# Designing a minibinder against Nitrospira YhcV

The target is the CBS domain-containing protein YhcV from Nitrospira, or possibly one domain of it.

Target sequence: MPHVKDVMTPQAEVVSPDATAEDAAVTMKALDIGVLPVCDEEGLVGILTDRDLVVRVLAERRDPKAVRVGEAMTPNIVYCFEDDDISRAAQLLADHQIRRLPVLSRERSLVGIVSLGDLAVHDESGRMTGEVLEDISQPSRPRRAA

Starting minibinder: RYTPAQVNRRMGPAVLAVRSDRDVARWEVVLRVGDEVVTVAVEGDGSEESVRRLERAARERYAEVAAERAQ

Computed backbone of the complex, before any changes:
């Protein structure tokens, strides 16, 4: 069984929870990404998505120059370790109905991101990723935030 | 070796984000200079020396963009 580090995207982009929502949006644009891991001095503390910015800042008519990333982010972090089996990562994606998963070292440093697509490349039968896709494609009730 | 989070904390308030890529030994920072946002990248392995190179590159780029805006 391959490990998560064998299939993950090894790029680690981070922003501070003390950054503003505006700076986060500019960062997403500059890096052409919709998801930013949020890290403080202790490590990963949350995930900020472009959806979070739309729903929690813009839709609530808040000032993006005043709202902090730590306030707008999703702090309930679902992650895996780089030495986990890819089947564990697949289970976490399915259980939490998400498409991307932050990857940590055992020292809890952010080392990458793994996606369903990454897992599918190394899923010889297609059964594991097919089961994940089926699960996350079902009508859900209720939807979880993030 | 430094992580992106450690580098982000070490750098000044003009740095919005830090990115690293272990496969190609590339480090990148996103800088805000007034109303402009630019990126700076260096080749590096996350060692103290490579982080110092990144800091120097970021300072130089910041000064360069700031000077252009003053014209």
């Amino acid at each position: 069984m391959p490990h998560v580090k064998d299939v993950m995207t090894p790029q680690a982009e981070v922003v501070s929870p003390d950054a503003t929502a505006e700076d986060a949006a500019v960062t997403m644009k500059a890096l052409d990404i919709g998801v930013l891991p949020v890290c403080d001095e202790e490590g990963l503390v949350g995930i900020l998505t472009d959806r979070d910015l739309v729903v929690r800042v813009l839709a609530e008519r808040r000032d993006p120059k005043a709202v902090r990333v730590g306030e707008a982010m999703t702090p309930n972090i679902v992650y895996c370790f780089e030495d986990d089996d890819i089947s564990r990562a697949a289970q976490l994606l399915a259980d939490h109905q998400i498409r991307r998963l932050p990857v940590l070292s055992r020292e809890r440093s952010l080392v990458g991101i793994v996606s369903l697509g990454d897992l599918a490349v190394h899923d010889e039968s297609g059964r594991m990723t097919g089961e994940v896709l089926e699960d996350i494609s079902q009508p859900s009730r209720p939807r979880r935030a993030a | 070796r430094y992580t992106p989070a450690q580098v982000n904390r070490r750098m000044g308030p003009a740095v919005l984000a830090v990115r690293s890529d272990r496969d190609v030994a590339r480090w990148e920072v996103v800088l805000r200079v007034g109303d402009e946002v630019v990126t700076v990248a260096v080749e590096g392995d996350g060692s103290e020396e490579s982080v110092r190179r990144l800091e120097r590159a970021a300072r130089e780029r910041y000064a360069e963009v700031a000077a252009e805006r003053a014209q």

Every structure and every effect on binding described here is predicted by computation, not measured.

## The binder's first helix and first strand

What does R9F do in the binder's first helix? The starting design has no reliably modelled position on the target, so R9 has no known partner.

The replacement is predicted to improve binding greatly, and this design becomes the incumbent, the best so far. F9 rests against target E41. Although arginine could pair with that glutamate, a rigid ring may offer a better packing surface.

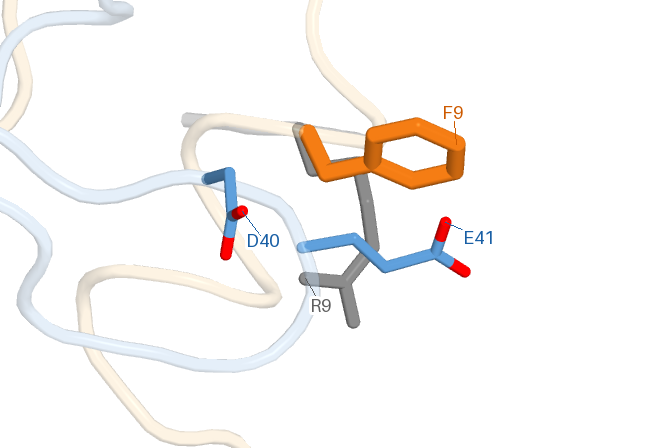
R9F beside target D40 and E41, with the old side chain gray, the new one orange and target residues blue. These views use one predicted model apiece and draw its polar contacts as dashes; some don't hold up in repeat predictions, and the text doesn't count them.

In the binder's first strand, R19 touches target Q11, E13 and L31, forms a salt bridge with E13 and hydrogen-bonds to the backbone of L31. How does R19A compare with the incumbent?

It is a far poorer predicted binder, and the model can no longer place it with confidence. Alanine lacks arginine's reach, charge and side-chain hydrogen bonds, any of which could matter.

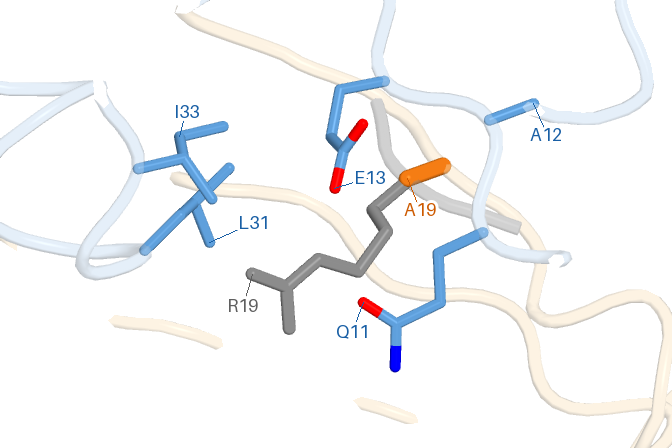
R19A superimposed on the incumbent's pose, near target Q11, A12, E13, L31 and I33.

Further along that strand, binder D21 lies against target Q11. What follows from D21N, which keeps the shape but removes the charge?

The variant outperforms the incumbent in silico by a wide margin and takes its place, carrying R9F/D21N. N21 touches target P10 as well as Q11. A neutral amide is probably easier to accommodate against these uncharged residues than a carboxylate, which is costly to strip of water.

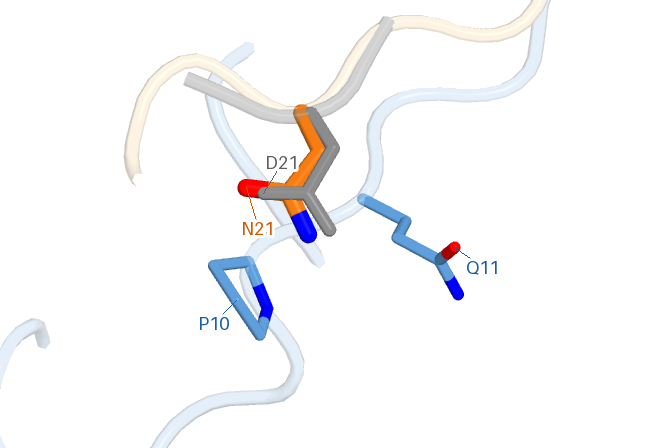
D21N with target P10 and Q11.

Binder P4, near the start of the first helix, only grazes target A12, V14, S109 and L110. How does P4V fare?

It is predicted to impair binding severely, leaving no dependable pose. Such light contacts hardly explain the loss. Proline restricts the backbone and often suits a helix's first turn, so its role may be structural.

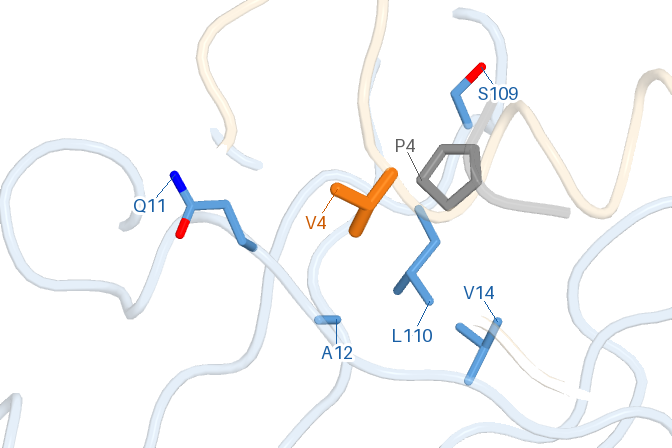
P4V among target Q11, A12, V14, S109 and L110.

Binder S20, in the first strand, makes a backbone-to-backbone hydrogen bond with target A12. What is the effect of S20Y?

This trial gives a much poorer predicted binder whose placement is uncertain. Tyrosine has the same backbone groups as serine, so the likelier problem is that its bulk disturbs the close approach of the paired strands.

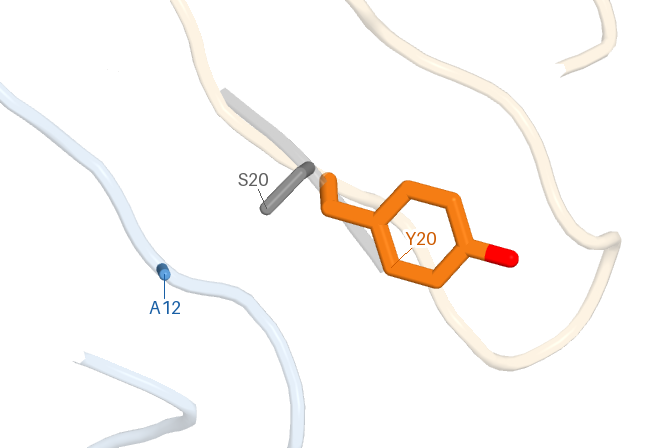
S20Y superimposed on the incumbent's pose, beside target A12.

In the same binder strand, L16 packs against D23 in a target helix. What happens with L16R, which puts a positive charge near that aspartate?

The variant underperforms badly in silico, and no convincing complex emerges. An opposite charge nearby does not guarantee a well-placed salt bridge, and leucine's compact, nonpolar shape may simply fit better.

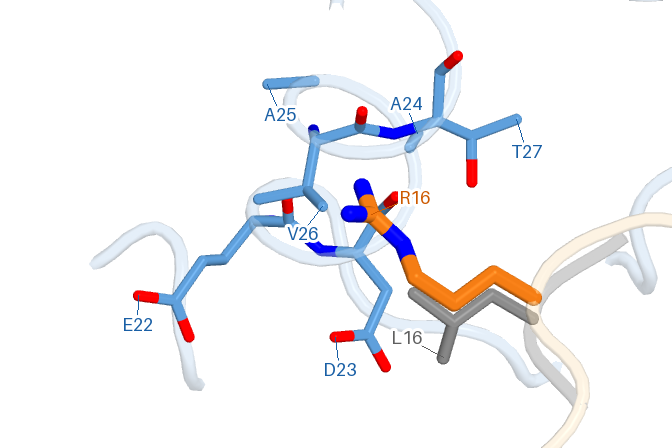
L16R superimposed on the incumbent's pose, beside target residues E22 through T27.

Back at binder S20 and its backbone bond to target A12, how does S20F, a ring without a hydroxyl, perform?

It too is predicted to impair binding heavily, again without a trustworthy pose. Since phenylalanine fares like tyrosine, the large ring is a more plausible cause than the hydroxyl.

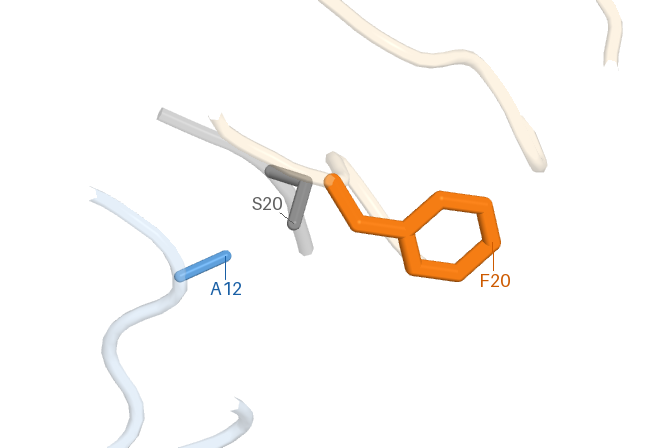
S20F next to target A12.

## The helix, the strand and the adjoining loop

Binder N8 sits in the first helix against target V14. What does N8L change?

The result is a better predicted binder and the new incumbent, N8L/R9F/D21N. L8 covers target V14, V15 and S16. Elsewhere, binder P4 now packs against V14, and binder F9 against S16 and C39. A nonpolar side chain probably suits this valine-bearing strand better than an amide and helps the whole helix settle onto it.

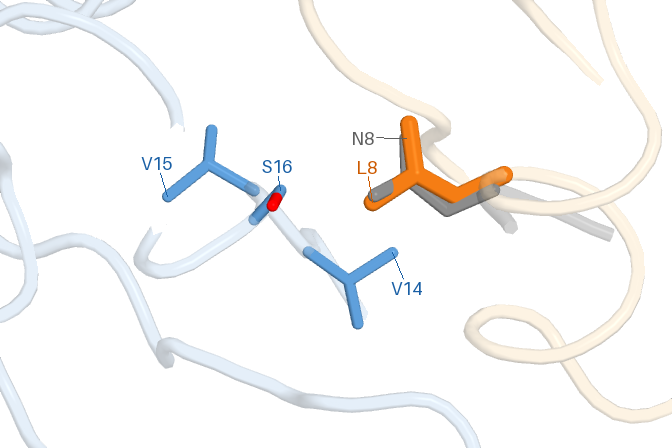
N8L with target V14, V15 and S16.

Binder R19 still lies against target Q11, pairs with E13, and both touches and hydrogen-bonds to L31. How does R19W, with its large ring and hydrogen-bond donor, compare?

Tryptophan underperforms by a large margin in silico, and the binder's position becomes unclear. Size and a donor do not appear sufficient, perhaps because a rigid, neutral ring cannot reproduce arginine's charge or geometry.

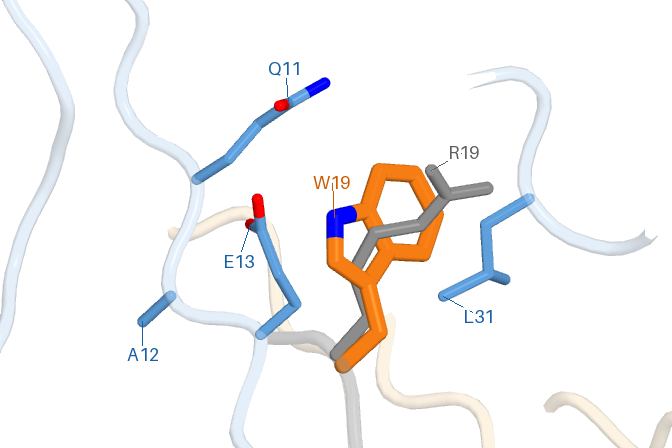
R19W among target Q11, A12, E13 and L31.

In the incumbent, binder N21 rests on target P10. What comes of enlarging it with N21W?

The replacement is predicted to impair binding. W21 packs against target Q11 and hydrogen-bonds to it, while binder R22 gains a backbone hydrogen bond with P10. However, binder T3, A17 and R19 lose their packing against target S109, T27 and Q11, respectively. The ring seems to shift the binder, trading widely spread contacts for local ones.

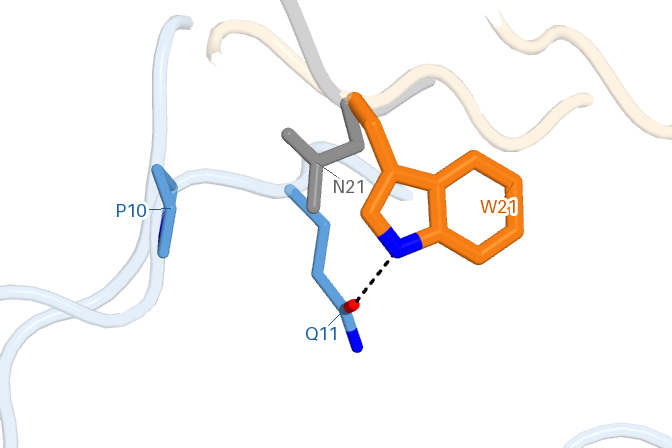
N21W with target P10 and Q11.

Methionine is long and flexible like arginine, but uncharged. What does R19M do where the binder meets target Q11, E13 and L31?

It yields a far poorer predicted binder with no well-defined pose. Alanine, tryptophan and methionine all lack arginine's charged tip, which suggests that the E13 salt bridge and the hydrogen bond to the L31 backbone supply what packing alone cannot.

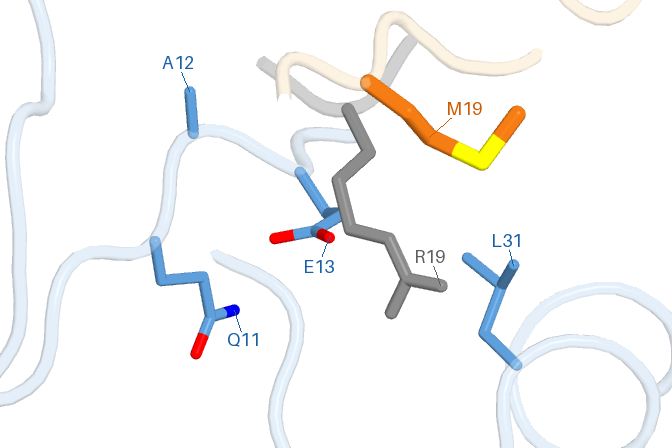
R19M among target Q11, A12, E13 and L31.

The binder's own D23, in the loop after its first strand, touches target P10. How does D23P turn out?

In silico it underperforms the incumbent substantially. P23 only brushes P10 and binder N21 loses its contact there, although binder R22 gains a backbone hydrogen bond with that residue. Proline may force the loop into a less suitable shape. As with N21W, the new R22 bond does not make up for the other changes.

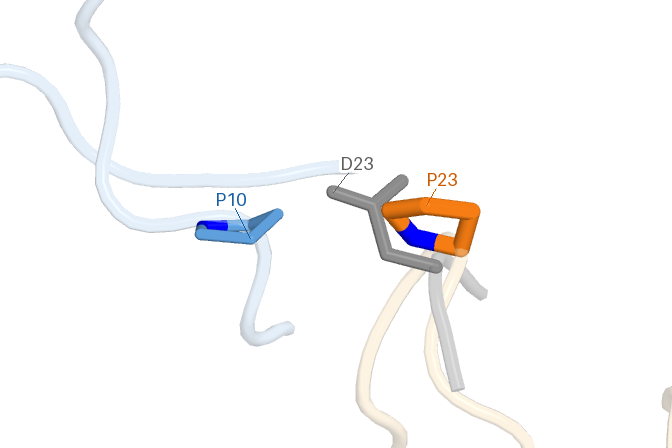
Binder replacement D23P beside target P10.

Binder A17, in the first strand, packs against T27 of the target helix. What is the result of A17F?

Binding is predicted to be sharply impaired, and the model finds no reliable arrangement of the two chains. Alanine probably occupies a tight space between the target's strand and helix, where a ring would push the partners apart.

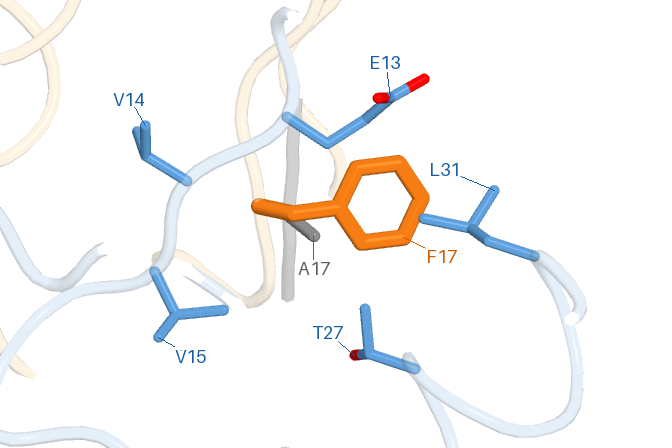
A17F among target E13, V14, V15, T27 and L31.

## Across the binder's sheet

In the binder's second strand, E28 makes only glancing contact with target L31. What happens when E28L offers that leucine a nonpolar neighbor?

The design is a much poorer predicted binder and cannot be positioned with confidence. The faint original contact does not account for this. Glutamate might help organize the binder's own surface, but that is conjecture.

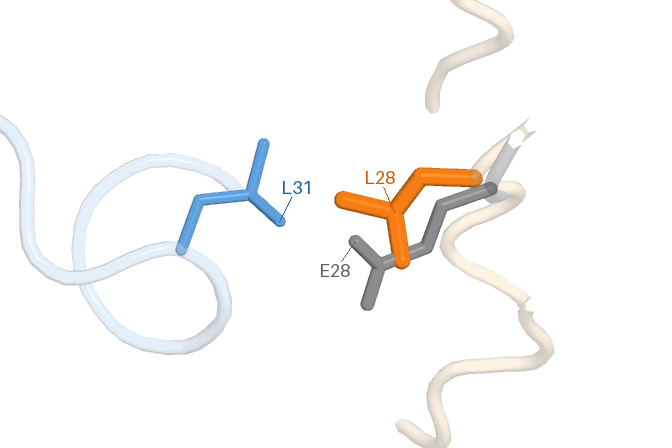
E28L superimposed on the incumbent's pose, near target L31.

Binder V30, also in the second strand, packs against target L31. How does the smaller side chain of V30A fare?

It underperforms in silico. A30 of the binder makes no consistent contact with the target, and binder A17 loses its packing against T27. Valine's branches probably both cover L31 and support the neighboring strand against the target helix.

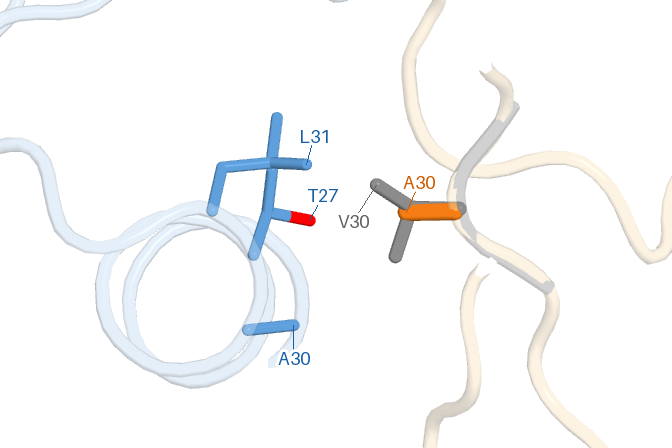
Binder replacement V30A with target T27, A30 and L31.

Leucine is larger than alanine but more flexible than phenylalanine. What does A17L do at the binder's contact with target T27?

It is predicted to impair binding greatly. L17 reaches target E13 and L31 as well as T27, but binder A5 parts from C39, N21 parts from P10, and R19 loses its hydrogen bond to the L31 backbone. Together with A17F, this suggests that extra bulk here wedges the interface open, even when the new residue itself touches more of the target.

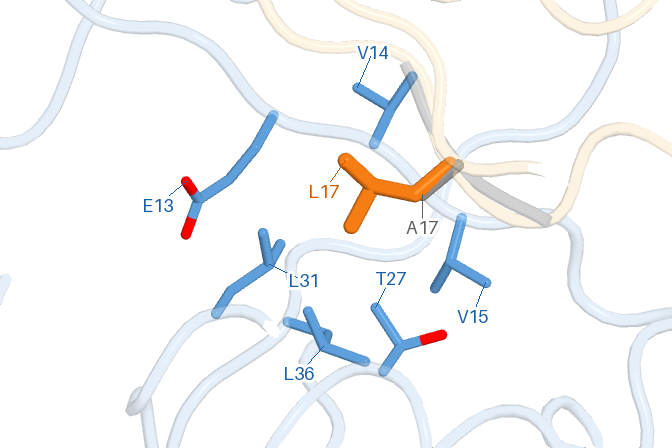
A17L among target E13, V14, V15, T27, L31 and L36.

In the binder's third strand, V37 lies against target V26. What difference does the additional carbon of V37I make?

Predicted binding is essentially unchanged, and the incumbent stays. I37 packs against V26 just as valine does. Both are branched and nonpolar, and the extra carbon apparently finds nothing further to grip.

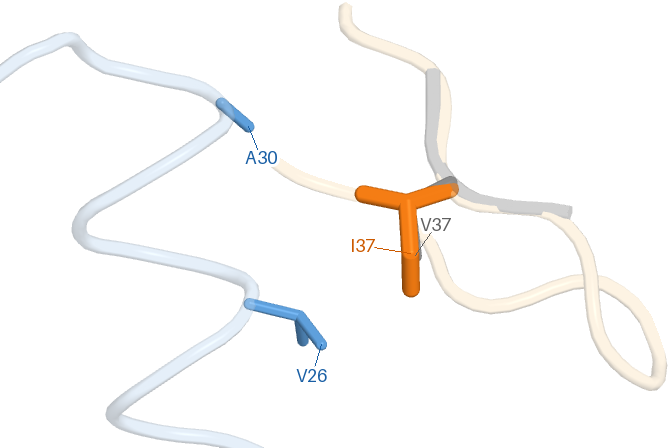
V37I beside target V26 and A30.

Binder L16 packs against target D23 from the first strand. How does L16H, which introduces a polar ring, compare?

The variant is a far poorer predicted binder, even though H16 keeps that contact and adds a hydrogen bond to D23. The contacts alone do not explain the outcome. Since arginine also fares badly here, leucine's shape and nonpolar surface may matter more than a polar partner for the aspartate.

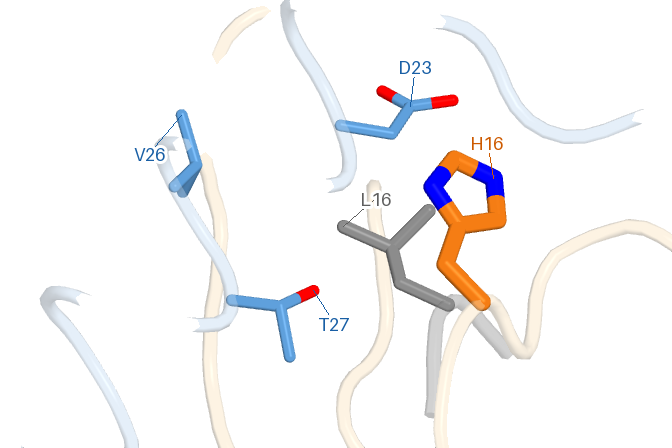
L16H with target D23, V26 and T27.

## The interface as a whole

The best design overall is N8L/R9F/D21N. It is a far better predicted binder than the starting design, and its interface is modelled with confidence.

Final sequence: RYTPAQVLFRMGPAVLAVRSNRDVARWEVVLRVGDEVVTVAVEGDGSEESVRRLERAARERYAEVAAERAQ

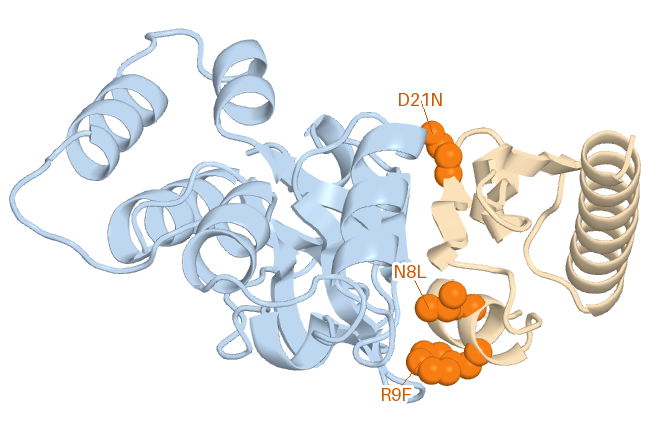
The final complex, with the target pale blue, the binder pale orange and the side chains that differ from the start shown as orange spheres.

The predictions favor a binder that pairs its first strand with the target's, through backbone hydrogen bonds from binder V18 to target V14 and from S20 to A12. Along this strand they favor small side chains at 17 and 20, leucine at 16, and a compact, neutral asparagine at 21 against target P10. Position 19 calls for arginine, which links target E13 to the backbone of L31. Binder R22 and R32 form further salt bridges with target E82 and D23, respectively, though no trial tests them.

In the binder's first helix, the favored residues are proline at 4, leucine at 8 over target V14 to S16, and phenylalanine at 9 against target S16 and C39 to E41. Against the target helix, branched nonpolar side chains suit the binder's sheet: valine at 30 for L31, and valine or isoleucine at 37 for V26.

The predictions argue against bulk at binder positions 17, 20 and 21, arginine or histidine at 16, an uncharged residue at 19, proline at 23 and alanine at 30. They also discourage treating the binder's P4 and E28 as expendable because their contacts look light. Above all, they favor replacements that preserve the fit of the whole interface over those that gain a local contact at its expense.